# Mutating a nanobody against an Smr/MutS family protein

Our target was an Smr/MutS family protein, possibly a single domain of it, from the bacterial candidate phyla. The site was mostly helical, with hydrophobic side chains among polar ones and several lysines.

Target sequence: MSRLKLDLHPIFNQGKSISQELGHVINEAIEKKIKLVEIIPGKGSGQLRRKVIKFLDQPHIKSKYHRIEIDEKNHGRIFVHFKF

Starting nanobody: QVQLVESGGGLVQAGGSLRLSCAASGSISSMVNVGWYRQAPGKQRELVAAIFSGLPPNYADSVKGRFTLSRDNAKNTVYLQMNSLKPEDTAVYYCNVLDDDEYWGQGTQVTVSS

The two are predicted to dock like this:
């Protein structure tokens, strides 16, 4: 099964823009017609997870995917499902 | 401190044009994720046009072909060119930037008379 993974922990530690990396992975999924993006916000206070959800809730981003799923049992991972 | 300054609103006759500007100052690193929203009285705020770096601009169906979003990265400014304006375009228009944090402008009134 084809999927893209984005692990935010190294991105955050390197001071890279979370929003830019989220946009890049969504663009790649659309371009390659990959139906699933797995975003790993890491553990802790949930700060990165909240930033991811806020980014995904933007109407121009929300229109690009079908639905999201949050797996609380698996370190708060966020799955973005696409339809093509 | 970040400030978004909208300008270009006003009163215009149906069929006319306006150009809205949204200029950022302060600590916004870039205007890569910018949206224009509007809210008419008694209605929910709606997306009009948005741009995210690496994607084509996104337009609401009601404005496609009439509104054009553009960006001047050197000036940290985004423009909304509004042509063929209709009375139903009457609203307060807001600029929104989402970087790590979310910022909204104060809004600029656009009124289109018949």
């Amino acid at each position: 099964m084809s999927r893209l993974k984005l692990d935010l922990h190294p991105i955050f530690n390197q001071g890279k823009s979370i929003s830019q990396e989220l946009g890049h992975v969504i663009n790649e999924a659309i371009e390659k017609k990959i139906k699933l993006v797995e975003i790993i916000p890491g553990k802790g206070s949930g700060q990165l997870r909240r930033k991811v959800i806020k980014f995904l809730d933007q109407p121009h981003i929300k229109s690009k995917y079908h639905r999201i799923e949050i797996d609380e049992k698996n370190h708060g991972r966020i799955f973005v499902h696409f339809k093509f | 401190q970040v400030q978004l300054v909208e300008s270009g609103g006003g009163l215009v006759q149906a069929g006319g044009s306006l150009r809205l500007s949204c200029a950022a100052s302060g600590s916004i690193s870039s205007m890569v994720n910018v949206g224009w929203y509007r809210q008419a009285p008694g209605k929910q705020r709606e997306l009009v046009a948005a741009i995210f770096s690496g994607l084509p601009p996104n337009y609401a169906d009601s404005v496609k072909g009439r509104f054009t979003l553009s960006r001047d990265n050197a000036k940290n400014t985004v423009y909304l060119q509004m042509n063929s304006l209709k009375p139903e375009d009457t609203a307060v228009y807001y600029c929104n930037v989402l970087d790590d944090d979310e910022y909204w402008g104060q809004g600029t009134q656009v009124t289109v008379s018949s």

Numbering runs sequentially along each chain, without an antibody scheme. All structures and binding effects here were computed, and none was tested experimentally. Each step mutated the working design, the best nanobody so far, and was compared with it.

## Step 1: N33R, G54Y, D99Y

With N33R, G54Y and D99Y, predicted binding was far weaker. In CDR1, Asn33 had hydrogen-bonded to target Gln58 and His60, while the backbones of binder Gly54 and Asp99 bonded to target Asn27 and Ser19. The larger replacements may have crowded these close approaches, but no reliable pose emerged to check.

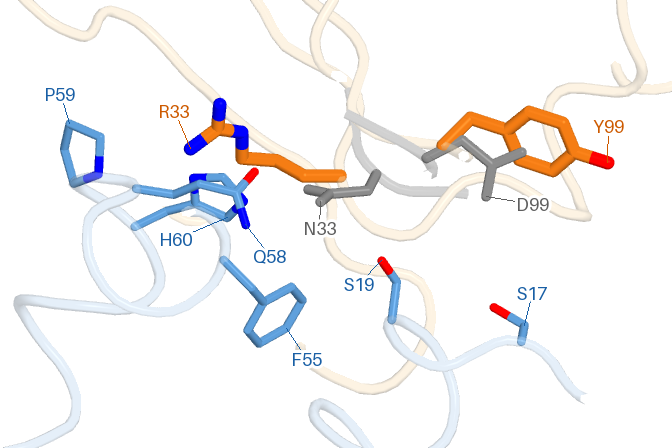
N33R and D99Y overlaid on the earlier pose near target Ser19, Gln58 and His60, with old side chains gray, new ones orange and target residues blue. Throughout, dashed lines are the polar contacts of just the one model drawn; some don't hold up in repeat predictions, and the text doesn't count them.

## Step 2: A50V, D101G

A50V with D101G was expected to be a much weaker binder. Ala50, in CDR2, had rested against target His60, and Asp101, in CDR3, only grazed target Lys51. Valine may have been too bulky, or glycine may have loosened CDR3; the variant's placement was too uncertain to tell.

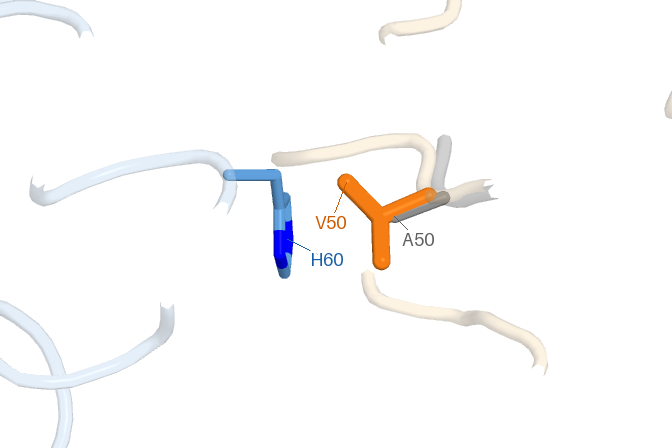
A50V overlaid on the earlier pose beside target His60.

## Step 3: N33D, F52M, L98I

N33D, F52M and L98I made binding far less likely, by the model. Phe52, in CDR2, had covered target Ser19, Gly23 and Phe55, and Leu98, in CDR3, lay against target Lys54 and Gln58. Both were reshaped, while position 33 lost its side-chain hydrogen-bond donor. No dependable complex was obtained.

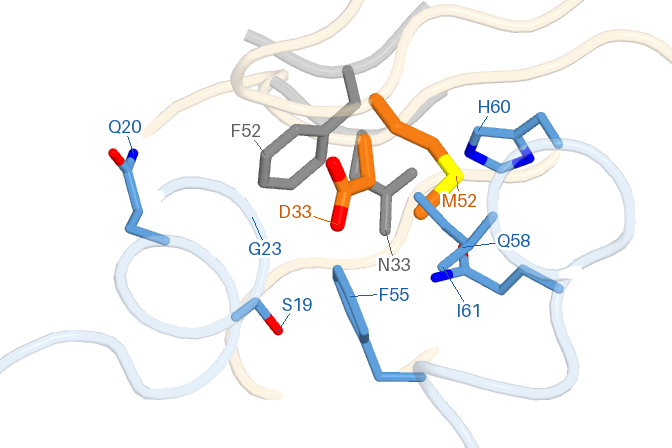
F52M and N33D overlaid on the earlier pose near target Gly23, Phe55, Gln58 and His60.

## Step 4: F52W, E102F

The F52W and E102F variant was predicted to bind much more weakly. It enlarged the ring facing target Phe55 and removed the charge behind CDR3 Glu102's salt bridge to target Lys54. Either could have mattered, and the pose remained unresolved.

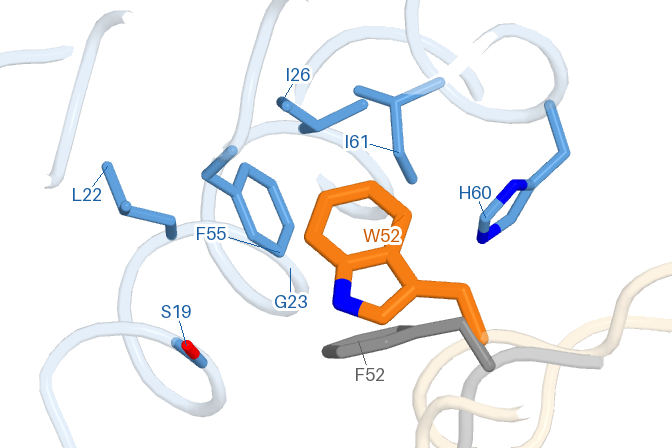
F52W overlaid on the earlier pose near target Gly23, Ile26 and Phe55.

## Step 5: F52L, S53G

Predicted binding fell sharply with F52L and S53G. Leucine replaced the ring against target Phe55, and neighboring binder Ser53 had only brushed target Asn27. Glycine may have made CDR2 too flexible, though no trustworthy pose supported that reading.

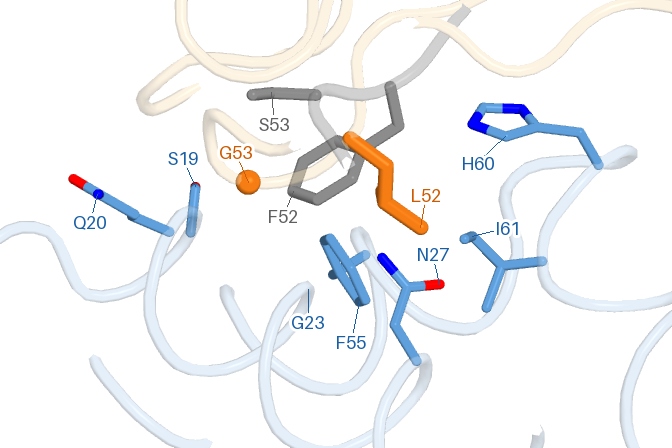
F52L and S53G near target Gly23, Asn27 and Phe55.

## Step 6: L98W

L98W left predicted binding essentially unchanged. Tryptophan kept leucine's contacts with target Lys54 and Gln58, reached target Phe55, and made a backbone hydrogen bond to target Ser19. Binder Asp101 gained a salt bridge to target Lys51, but binder Glu102 stopped nestling against Lys54. Extra contacts brought no clear benefit, and the starting nanobody remained the working design.

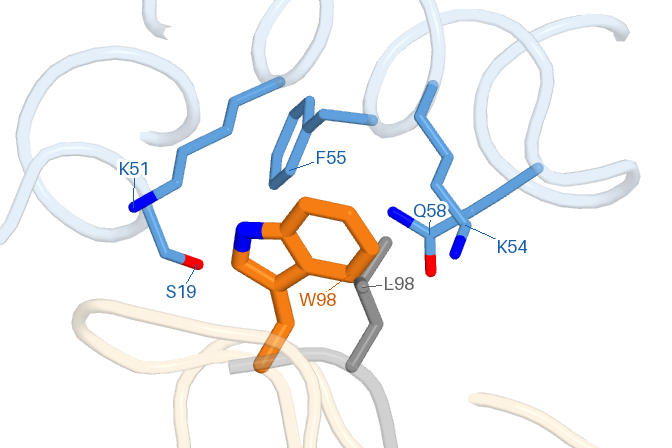
L98W among target Ser19, Lys54, Phe55 and Gln58.

## Step 7: N58F, L98Q, E102L

N58F, L98Q and E102L gave a much weaker expected binder. Binder Asn58 had leaned on target His60 and now became a bulky ring. CDR3 lost both a hydrophobic contact residue and the charge paired with target Lys54. These were plausible costs, but the variant found no convincing placement.

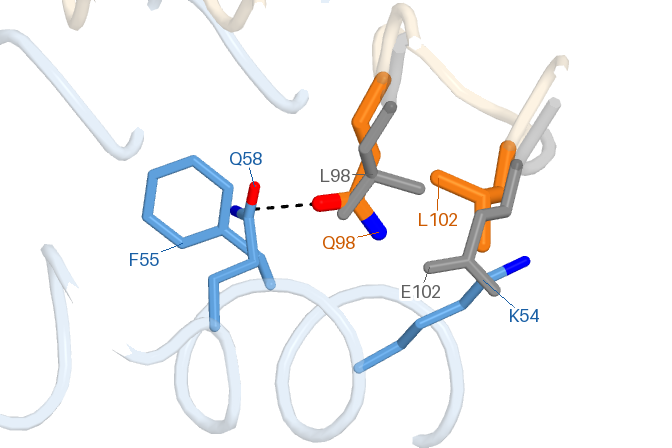
L98Q and E102L near target Lys54, Phe55 and Gln58.

## Step 8: N33D, L98N, D101Y

By the model, N33D, L98N and D101Y made the nanobody less likely to bind. Aspartate altered the hydrogen-bonding partner of target Gln58 and His60, asparagine offered target Lys54 less nonpolar surface, and tyrosine removed a charge near target Lys51. The new contacts could not be established.

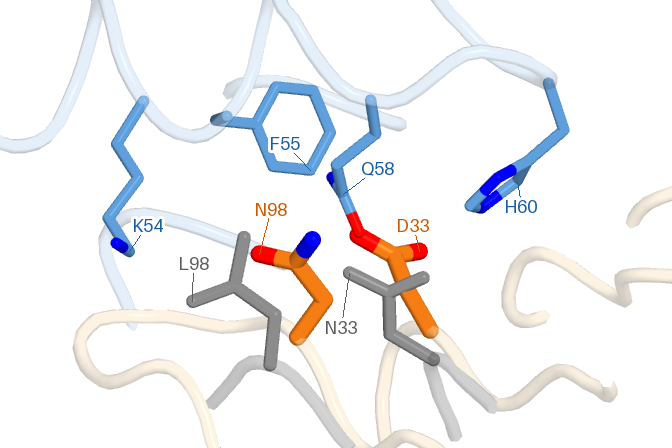
L98N and N33D overlaid on the earlier pose near target Lys54, Gln58 and His60.

## Step 9: S30Q, N58D

With S30Q and N58D, predicted binding stayed about level. Binder residue 30 still only skimmed target Gln20. Binder Asp58 kept the contact with target His60 and added a salt bridge to target Lys64, perhaps worth little because exposed charges are already well solvated. We kept the starting nanobody.

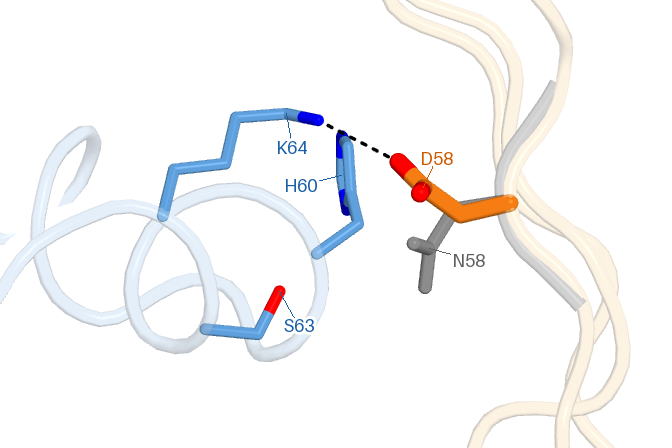
N58D beside target His60, Ser63 and Lys64.

## Step 10: A50G, F52Y, G54V

A50G, F52Y and G54V weakened predicted binding greatly. They removed the methyl against target His60, added a hydroxyl near target Phe55, and put a branched side chain where the binder backbone met target Asn27. With the pose uncertain, none could be singled out.

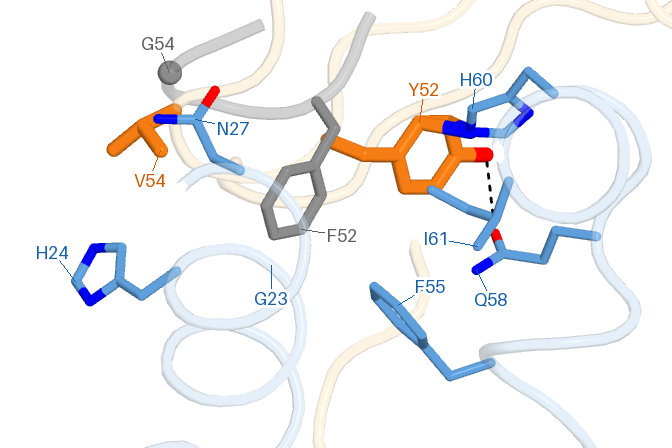
F52Y and G54V near target Gly23, Asn27 and Phe55.

## Step 11: N33S, I51M, F52L

With N33S, I51M and F52L, predicted binding was stronger. Ser33 preserved the hydrogen bonds to target Gln58 and His60, and binder Met51 came just within reach of His60. Leu52 left target Ser19, kept Gly23 and Phe55, and reached Ile26 and Ile61, suitably hydrophobic company. Binder Val32 settled against target Ser19 and Gln20, although binder Asp99 lost its bond to Ser19.

Smaller side chains may have let the surfaces fit better. Since F52L also appeared in step 5, its context evidently mattered. All three mutations entered the working design.

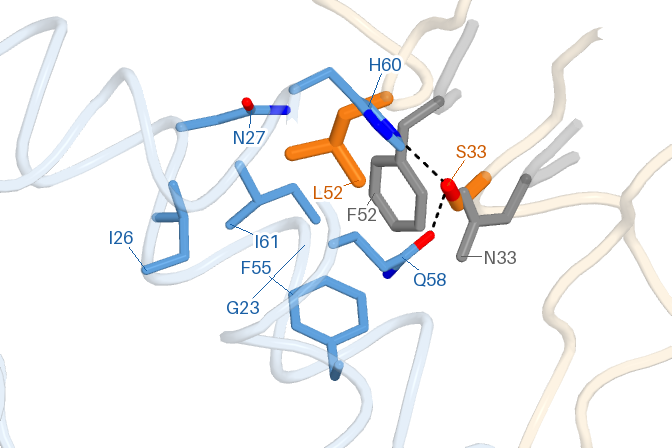
F52L and N33S near target Ile26, Phe55, Gln58, His60 and Ile61.

## Step 12: S53F

S53F was predicted to bind more tightly. Binder Ser53 by now made a backbone hydrogen bond to target Asn27. Phenylalanine retained it and laid its ring across target Gln20, Gly23 and His24. Glycine has no side chain, so this helix face probably offered room for a flat ring. We carried the mutation forward.

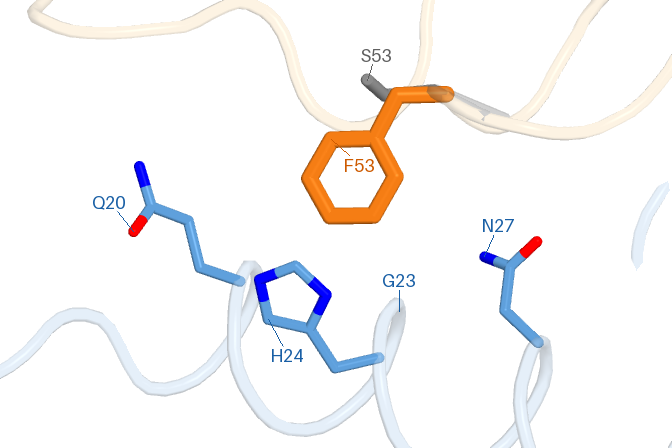
S53F against target Gln20, Gly23, His24 and Asn27.

## Step 13: S30G, S33A

S30G with S33A was far less likely to bind, by the model. In the working design, these CDR1 serines hydrogen-bonded to target Gln20 and to target Gln58 and His60, respectively. Removing both hydroxyls probably cost those anchors, and no credible pose remained.

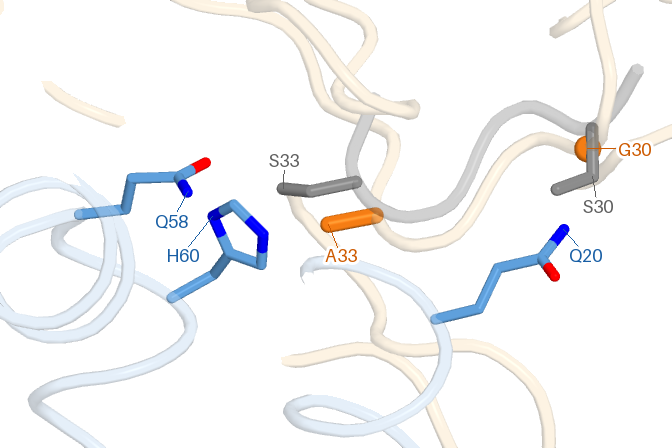
S33A and S30G near target Gln20, Gln58 and His60.

## Step 14: F53W, G54S

F53W and G54S produced a far weaker predicted binder. Trp53 still touched target Gly23, His24 and Asn27, but lost Gln20 and the backbone bond to Asn27. Binder Ser54 made no lasting contact, and Leu52 slipped off target Gly23 and Phe55. The added bulk may have displaced CDR2, outweighing new hydrogen bonds elsewhere.

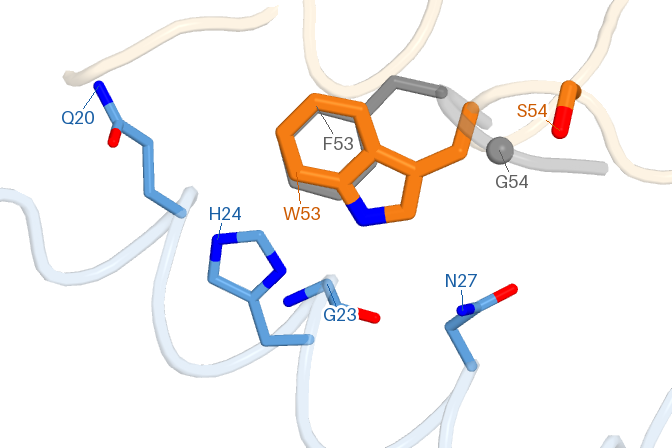
F53W and G54S near target Gln20, Gly23, His24 and Asn27.

## Step 15: S33Q, M51I, N58D

Predicted binding was much weaker with S33Q, M51I and N58D. Gln33 still bonded to target Gln58 and His60, while binder Ile51 lost its light touch on His60. Binder Asp58 traded hydrogen bonds to target Ser63 and Lys64 for a Lys64 salt bridge. Meanwhile, Phe53 lost its ring contacts with target Gln20, Gly23 and His24. Perhaps the longer glutamine shifted the binder, though no variant isolated it.

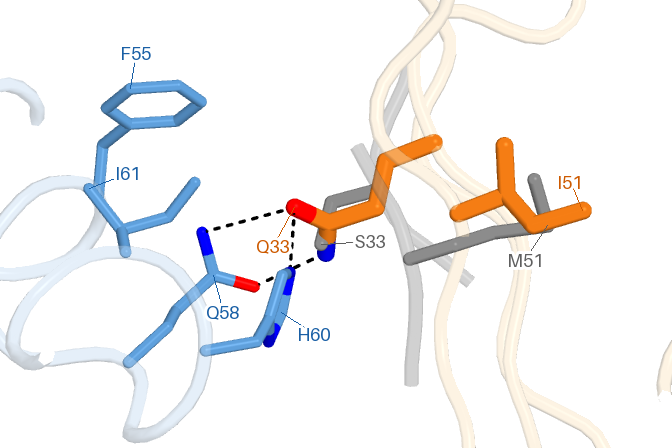
S33Q and M51I near target Phe55, Gln58, His60 and Ile61.

## Step 16: L55T, L98W

L55T with L98W was expected to be a stronger binder. In CDR2, Thr55 kept leucine's contact with target Lys64 but gave up target Asn27 and Ile30. Leu98 had touched target Phe55 and Gln58; Trp98 added target Lys51 and Lys54, whose long hydrocarbon stems suit an aromatic ring, and hydrogen-bonded to Gln58. Binder Leu52 moved from target Ile26 and Phe55 toward Lys64.

L98W alone had been neutral in step 6, so the gain may have depended on L55T or the intervening mutations. We kept both.

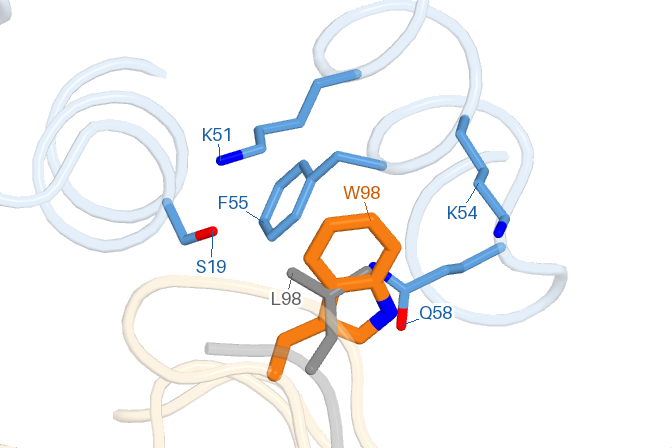
L98W against target Lys51, Lys54, Phe55 and Gln58.

## The resulting design

The best design carried N33S, I51M, F52L, S53F, L55T and L98W. It was predicted to bind far more tightly than the starting nanobody, with a confidently modeled interface.

Final nanobody: QVQLVESGGGLVQAGGSLRLSCAASGSISSMVSVGWYRQAPGKQRELVAAMLFGTPPNYADSVKGRFTLSRDNAKNTVYLQMNSLKPEDTAVYYCNVWDDDEYWGQGTQVTVSS

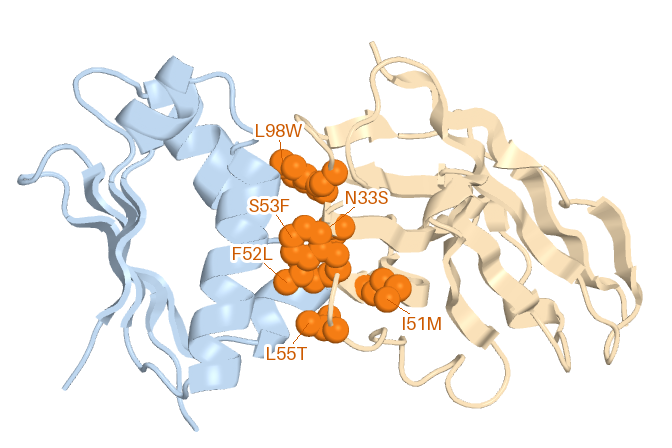
The final complex, with the target pale blue, the binder pale orange and the mutated side chains as orange spheres.

## What this target wants from a binder

The predictions favored phenylalanine at binder position 53, over target Gln20, Gly23 and His24, with its backbone bonded to Asn27. This was the only gain traced to a single mutation. They also favored, in combination, a small hydrogen-bonding residue at 33 for target Gln58 and His60, leucine at 52 against target Gly23 and Ile61, and tryptophan at 98 across target Lys51, Lys54, Phe55 and Gln58, together with threonine at 55.

Supporting these were binder Val32 against target Ser19, Gln20 and Phe55, binder Ala50 and Asn58 against target His60, and framework Tyr37 and Leu47 against target Pro59. Binder Glu102 supplied the acid for target Lys54.

The predictions argued against long, charged or nonpolar residues at binder position 33, larger rings at 52 or 53, replacing Ala50 or Gly54, small polar residues at 98, and removing the charge at 102. Each of those warnings came from combined mutations and remains tentative.